# Mutating a helical minibinder against a Bacteriovorax ferritin/DPS protein

Target, a ferritin/DPS domain-containing protein (possibly a single domain) from an unclassified Bacteriovorax: MSSSQLLRLLQADAQVFYFKLHNLHWNVTGMMFAPIHEKTEVFYNEFAVIFDDLAERQLQLHSRPVVTIKDSLEMSRIIETNEEKFTAEQVVNYLIDDLNHFHKEFKKLSDISENDSTTQSYADDKLAWLEKELWILRAMVS

Starting minibinder, 63 residues: SEEEREEIKEREYNEGMSAFFGMANAGASPAEVAEFRALIEKFESPEAKEYFKKVLENFLANR

Co-folded model of the target and the binder:
Amino acid sequence: MSSSQLLRLLQADAQVFYFKLHNLHWNVTGMMFAPIHEKTEVFYNEFAVIFDDLAERQLQLHSRPVVTIKDSLEMSRIIETNEEKFTAEQVVNYLIDDLNHFHKEFKKLSDISENDSTTQSYADDKLAWLEKELWILRAMVS
Amino acid sequence: SEEEREEIKEREYNEGMSAFFGMANAGASPAEVAEFRALIEKFESPEAKEYFKKVLENFLANR
Repeated sequence: MSSSQLLRLLQADAQVFYFKLHNLHWNVTGMMFAPIHEKTEVFYNEFAVIFDDLAERQLQLHSRPVVTIKDSLEMSRIIETNEEKFTAEQVVNYLIDDLNHFHKEFKKLSDISENDSTTQSYADDKLAWLEKELWILRAMVS
Repeated sequence: SEEEREEIKEREYNEGMSAFFGMANAGASPAEVAEFRALIEKFESPEAKEYFKKVLENFLANR
């Protein structure tokens, strides 16, 4: 798999996760509602930046980014949920699972980009951010 | 009353989690950790106090 193909898959994942985070944000209920409501907003704002970064990197590499919702859904490995109410614990578990996916895929992107220092540096920056956020979230459920 | 205990627990879970996120995002300096520890020691709900002690312990152990 080329770095451009992986950038494209990650963009689709980030776009689907962006929308999934809004469901979690709107529909978290109960204990710890307010801090989890705020955390999911921080995350969807971050992933909006991320999918734009990934699209623009593809253009810089003379590749075409994902430009339709249909293609994003078809390509993405993120699993949406049809549930419309969540406890804080459920939200945290969804976040951990999906951030683990992004961590694995950004690690793969870093590994295959050793001759493209710009892409590798970007992937490594996202790995650092993901590792910090996973550390925080895992403290809540251990 | 049962209702009063539940309201206190809910408030303390919200306060504790917001404070934990704030501390972790700011870098968790020794002063910030001490501030968080002092906050949770003042909690009235034993469930909330025990939970946030465990959260802090897990967080520090995996630093």

The site on the target comprised the helical stretches F33 to K39 and K132 to M140, with M31, M32 and S142 in loops. The binder faced it with its first and third helices. All structures and binding outcomes here are computed predictions, not assay results. Each round mutated the template, meaning the best design so far, and was judged against it.

## Round 1: Y to R at position 51, V to D at position 55, N to D at position 62

The binder's Y51 hydrogen-bonded to the backbone of target M140, V55 rested on A139, and N62 grazed W135. From what the model said, these mutations likely diminished binding greatly.

R51 kept the hydrogen bond and reached target M32, and D62 settled against W135. However, D55 hardly met A139, and binder F20 lost I136. A carboxylate in valine's nonpolar spot was a plausible cause.

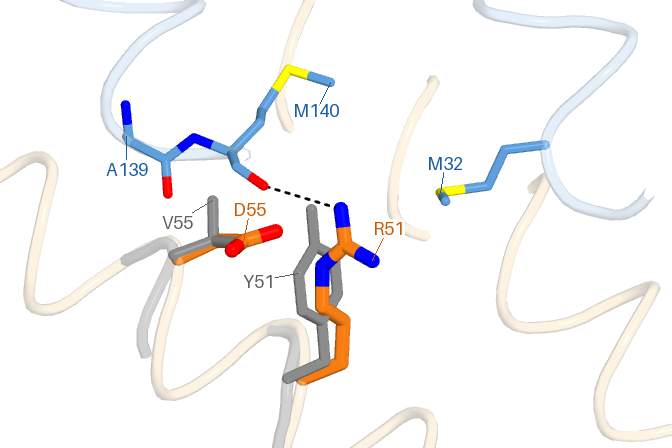
Y to R at position 51 and V to D at position 55 near target M32, A139 and M140, with old side chains gray, new ones orange and target residues blue. These views use one predicted model apiece and draw its polar contacts as dashes; the discussion ignores those that don't recur across predictions.

## Round 2: E to Q at position 6, K to R at position 53, R to M at position 63

Binder E6 and K53 had no lasting contacts, while R63 lay against target W135. The set was expected to leave binding about as it was, so the template stayed.

Q6 and R53 remained uninvolved, and M63 still covered W135, suggesting that this contact did not need a charge.

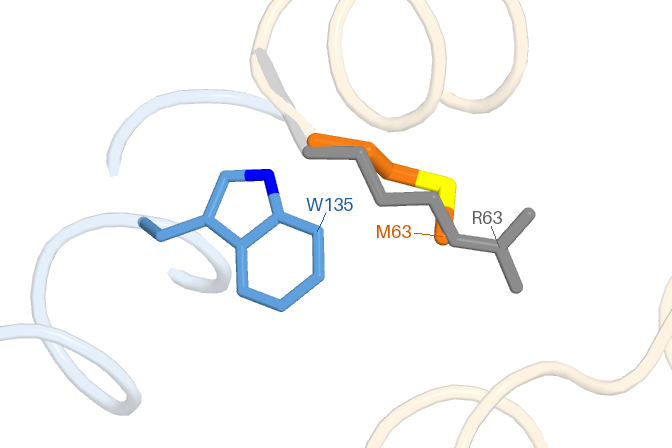
R to M at position 63, beside target W135.

## Round 3: M to F at position 17, R to A at position 63

Binder M17 sat among target M32, P35 and M140, and R63 leaned on W135. Predicted affinity fell far below the template's.

Both replacements kept those partners, and binder N14 even gained a hydrogen bond to the backbone of target M31, so the contacts did not explain the drop. A rigid ring may have crowded position 17, or alanine may have covered too little of W135.

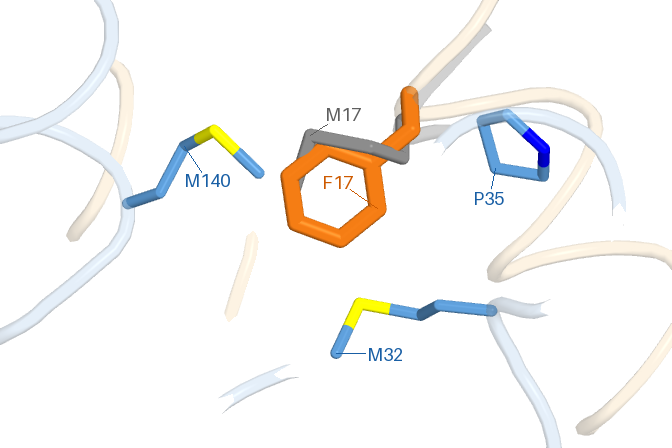
M to F at position 17, with target M32, P35 and M140.

## Round 4: S to R at position 18, F to E at position 59

Binder S18 brushed target P35. F59 packed against W135 and hydrogen-bonded to it through its own backbone. The model pointed to much weaker binding.

R18 gained packing on P35 and a salt bridge to target E38. E59 still touched W135 but lost the hydrogen bond, and binder N14 let go of M32 and A34. The salt bridge apparently could not make up for these losses.

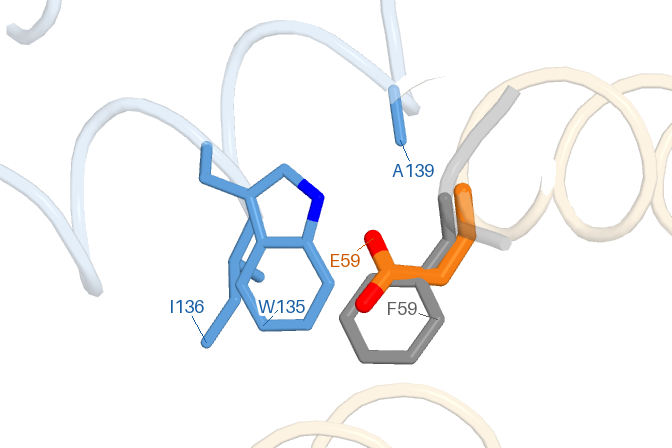
F to E at position 59, with target W135, I136 and A139.

## Round 5: Y to F at position 13, N to S at position 25

Binder Y13 lay across target M31 and M32, and N25 skimmed K39, K132, E133 and I136. Binding was expected to stay much the same, and neither mutation was kept.

F13 held both methionines, so the hydroxyl seemed dispensable. The backbone of S25 hydrogen-bonded to target K132, while binder E10 slipped off M31.

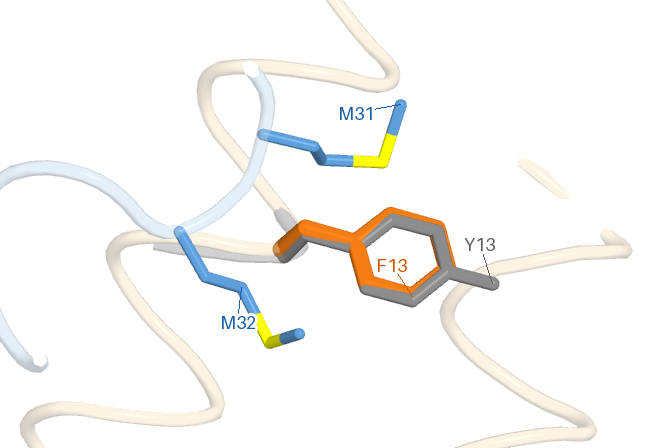
Y to F at position 13, against target M31 and M32.

## Round 6: Y to V at position 13, F to Y at position 21

Binder Y13 covered the target's two loop methionines, and F21 nestled among P35, I36, K39, I136 and M140. Modelled affinity dropped sharply.

V13 reached only M32, Y21 lost P35 and I36, and binder N14 lost its hold on M32, A34 and P35. Valine was probably too short, and the added hydroxyl may have fitted poorly in a largely nonpolar pocket.

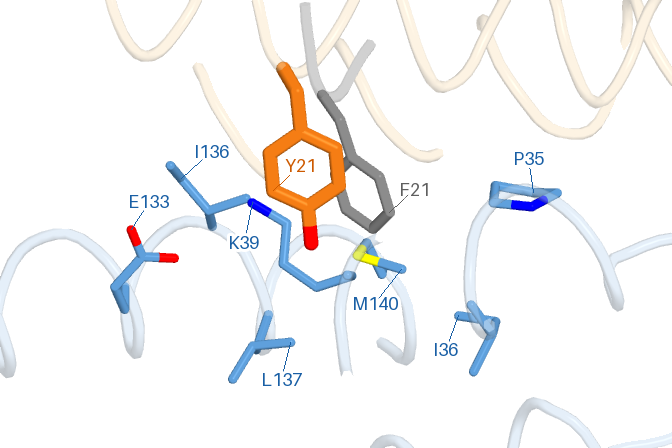
F to Y at position 21, among target P35, I36, K39, I136 and M140.

## Round 7: K to R at position 54, N to L at position 58, F to R at position 59

Binder K54 and N58 hydrogen-bonded to the target backbone at S142 and A139, respectively, and F59 lay on W135. According to the model, binding likely suffered badly.

The binder could not be placed reliably. Leucine cannot make asparagine's side-chain hydrogen bond, and arginine removed an aromatic partner for W135; either could have mattered.

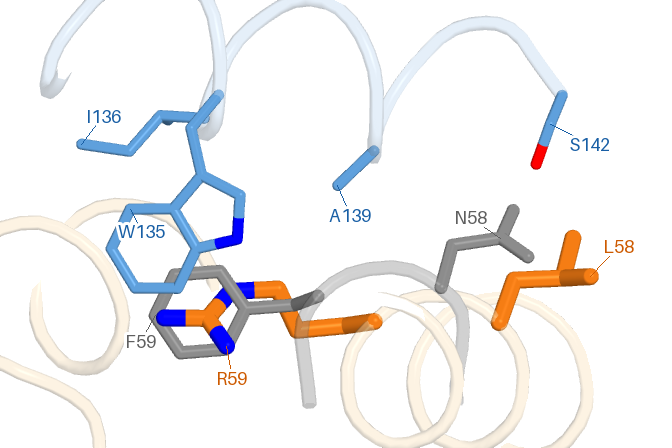
F to R at position 59 and N to L at position 58, near target W135, I136, A139 and S142.

## Round 8: Y to F at position 13, R to M at position 63

Binder Y13 rested on target M31 and M32, and R63 on W135. The pair was expected to leave binding essentially unchanged, and the template stood.

Both new residues kept these contacts, echoing rounds 2 and 5. Nonpolar surface seemed sufficient at both positions.

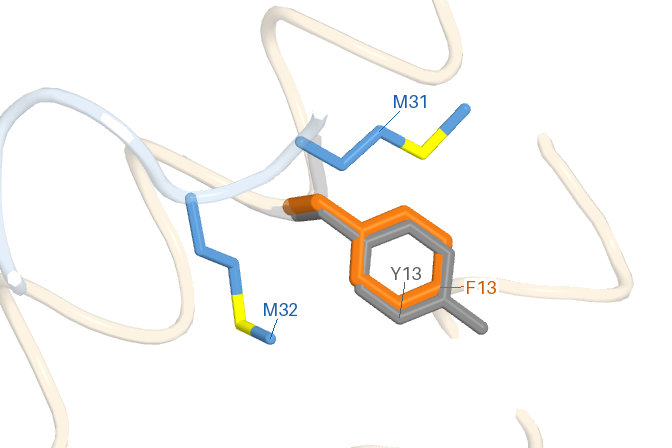
Y to F at position 13, beside target M31 and M32.

## Round 9: E to A at position 10, A to R at position 24, F to H at position 59

Binder E10 touched target M31, A24 sat against I136, and F59 against W135. Computed affinity was far lower than the template's.

No dependable pose emerged. Arginine may have been too large for alanine's place, particularly near the target's K39 and K132, and histidine offered W135 a smaller, more polar ring.

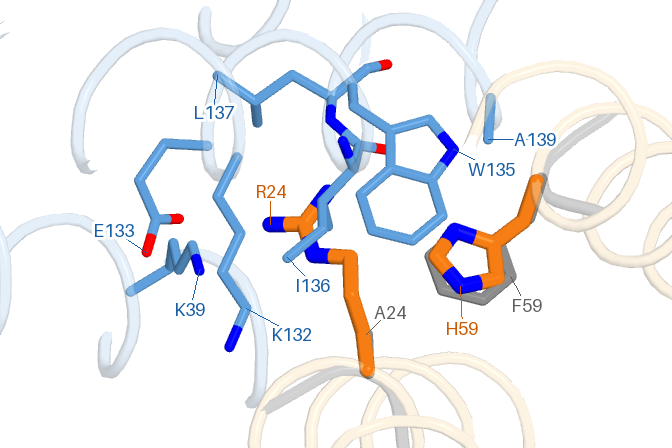
A to R at position 24 and F to H at position 59, overlaid on the earlier pose near target K132, W135 and I136.

## Round 10: K to E at position 9, F to Y at position 59

Binder K9 leaned on target M31, and F59 had its packing and backbone hydrogen bond with W135. From what the model said, the pair likely diminished binding.

E9 and Y59 preserved all of these contacts, leaving the loss unexplained. It was milder than in earlier rounds that changed F59, perhaps because tyrosine retained the benzene ring.

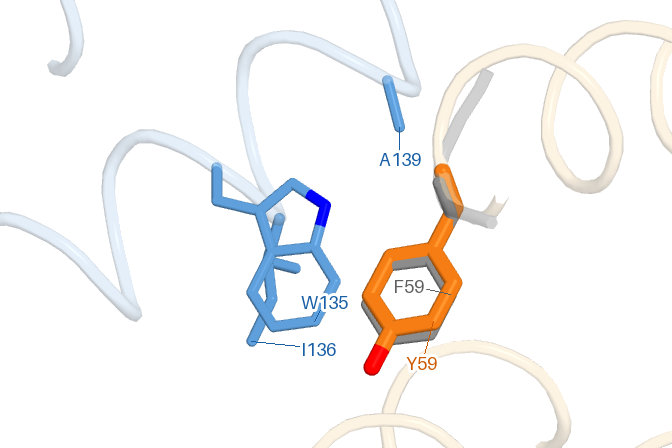
F to Y at position 59, with target W135, I136 and A139.

## Round 11: E to S at position 10, M to L at position 17, F to R at position 20

Binder E10 met target M31, M17 met M32, P35 and M140, and F20 covered I136 and A139. These mutations were expected to weaken binding severely.

The model found no convincing placement. A charge against I136 and A139 was the likeliest problem, though the other mutations could not be cleared.

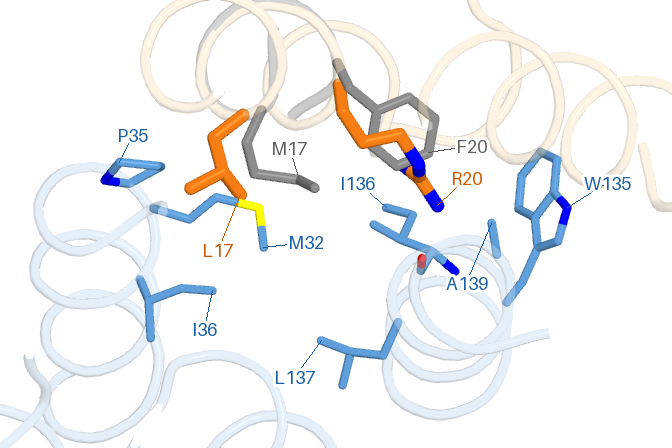
M to L at position 17 and F to R at position 20, overlaid on the earlier pose near target M32, P35, I136 and A139.

## Round 12: F to R at position 21, F to M at position 59

Binder F21 filled the pocket between target I36 and I136, and F59 lay on W135. Predicted affinity ended well below the template's.

The pose became uncertain. Both rings were gone, and R21 would have put a positive charge in a greasy pocket bordered by target K39.

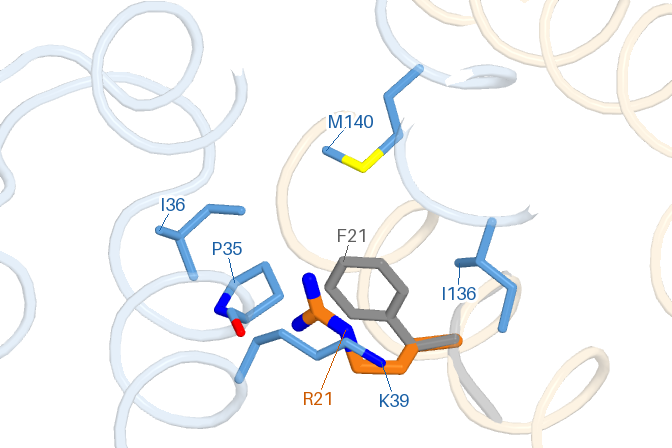
F to R at position 21, overlaid on the earlier pose with target P35, I36, K39, I136 and M140.

## Round 13: F to D at position 21, N to I at position 62

Binder F21 bridged the target's two helical stretches, while N62 only brushed W135. The model indicated a large loss of binding.

Again there was no trustworthy pose. Despite the nearby target K39, a negative charge seemed no more welcome than a positive one, probably because aspartate is small and costly to bury.

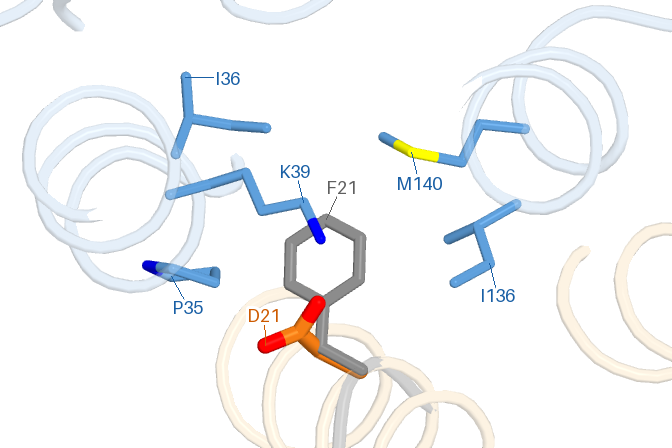
F to D at position 21, overlaid on the earlier pose with target P35, I36, K39, I136 and M140.

## Round 14: K to V at position 54, V to T at position 55, N to D at position 58

Binder K54 and N58 bonded to the backbone of target S142 and A139, and V55 packed against A139. Binding was expected to weaken greatly.

The complex could not be modelled with confidence. Valine and aspartate side chains cannot ordinarily donate hydrogen bonds to backbone carbonyls, and threonine made a nonpolar contact more polar, so all three were suspects.

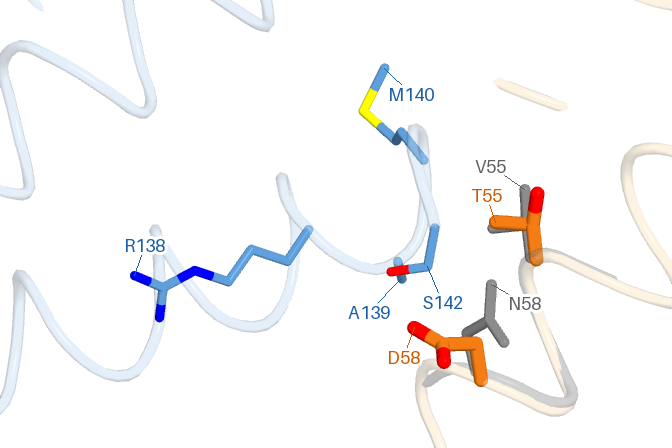
N to D at position 58 and V to T at position 55, overlaid on the earlier pose near target R138, A139, M140 and S142.

## Round 15: F to Y at position 21, A to Q at position 24, N to L at position 62

Binder F21 and A24 both pressed on target I136, and N62 grazed W135. Modelled affinity fell steeply from the template's.

No clear pose was found. Tyrosine at 21 had now featured in two large losses, and glutamine may have crowded I136.

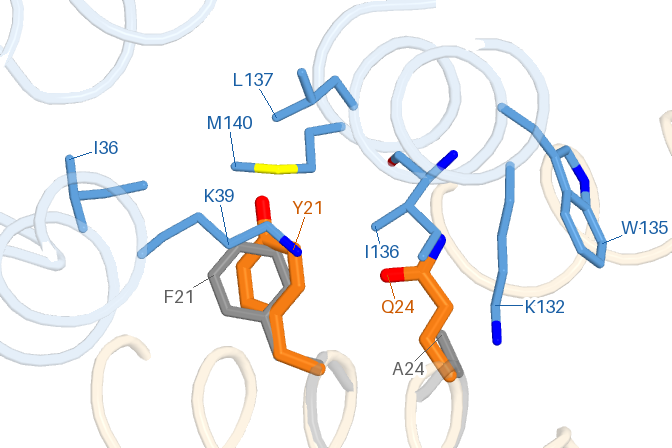
F to Y at position 21 and A to Q at position 24, overlaid on the earlier pose near target I36, K39, I136 and M140.

## Round 16: F to Y at position 20, K to R at position 53

Binder F20 lay on target I136 and A139, and K53 made no stable contact. From what the model said, the pair likely enhanced binding, and it became the new template.

Y20 hydrogen-bonded to the backbone of target I136 and packed against I136 and M140, while binder N58 lost its contact with S142. R53 stayed out of the interface, so tyrosine was the likelier contributor, although it was never tried alone. Unlike at position 21, the hydroxyl here had an evident partner.

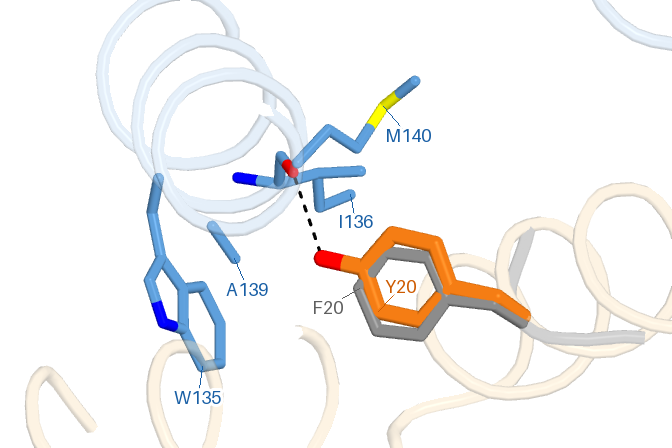
F to Y at position 20, with target W135, I136, A139 and M140.

## Round 17: M to V at position 17, N to S at position 25, N to G at position 62

Binder M17 contacted target M32, P35 and M140. In this template the backbone of N25 hydrogen-bonded to K132, and N62 skimmed W135. The mutations were expected to improve binding, and all were carried forward.

V17 kept methionine's partners, while S25 and G62 made only glancing contacts. Binder N14 gained a hydrogen bond to the backbone of target M31, and V55 reached M140. Compact valine may have let the helices seat closer, which would fit the poor result with phenylalanine, but no mutation was isolated.

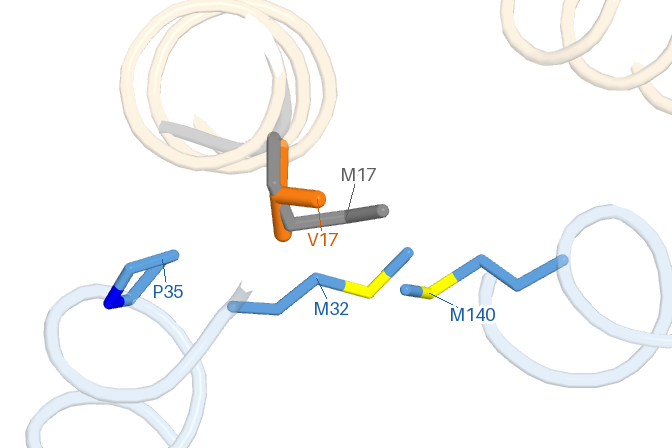
M to V at position 17, among target M32, P35 and M140.

## Round 18: E to F at position 10, N to T at position 14, Y to F at position 20

Binder E10 touched target M31. N14 bonded to the backbone of M31 and A34 and packed on M32 and P35, and Y20 bonded to the backbone of I136. Predicted affinity was roughly retained, so the template stayed.

F10 spread onto target G30, and T14 bonded to M31 through both side chain and backbone but gave up asparagine's other contacts. F20 lost the hydrogen bond and regained A139, and binder V55 left M140. Gains may have offset losses; in this combination, Y20's hydroxyl did not appear essential.

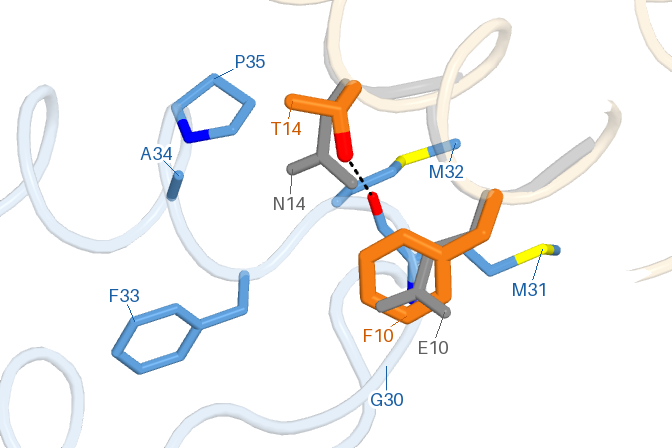
N to T at position 14 and E to F at position 10, beside target G30 through P35.

## The best design and what the target wants

The best design came from round 17: SEEEREEIKEREYNEGVSAYFGMASAGASPAEVAEFRALIEKFESPEAKEYFRKVLENFLAGR

It carried V17, Y20, S25, R53 and G62, had a confidently modelled interface, and was predicted to bind better than the start.

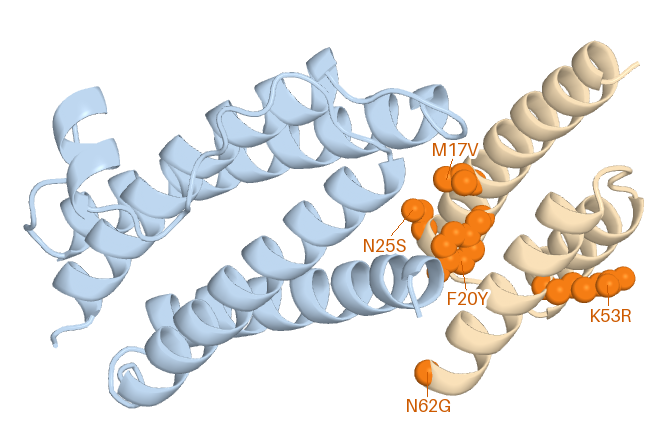
The whole final complex, with the target pale blue, the binder pale orange and side chains differing from the start as orange spheres.

Because mutations always came in groups, the preference at each position is an inference. The predictions favor a nonpolar core on the binder's first helix: phenylalanine at 21 between target I36, I136 and M140, compact valine at 17, alanine at 24, and a ring at 20, probably best as tyrosine bonding to the I136 backbone. They also favor tyrosine or phenylalanine at 13 over target M31 and M32, and a residue at 14 that can hydrogen-bond to the nearby backbone.

On the third helix, they favor phenylalanine at 59 against target W135, valine at 55, and Y51 and N58 bonding to the backbone of M140 and A139. Arginine or methionine served at 63. The predictions argue against charges at 20, 21, 55 or 59, a hydroxyl at 21, bulk at 17 or 24, and loss of the hydrogen-bond donor at 58.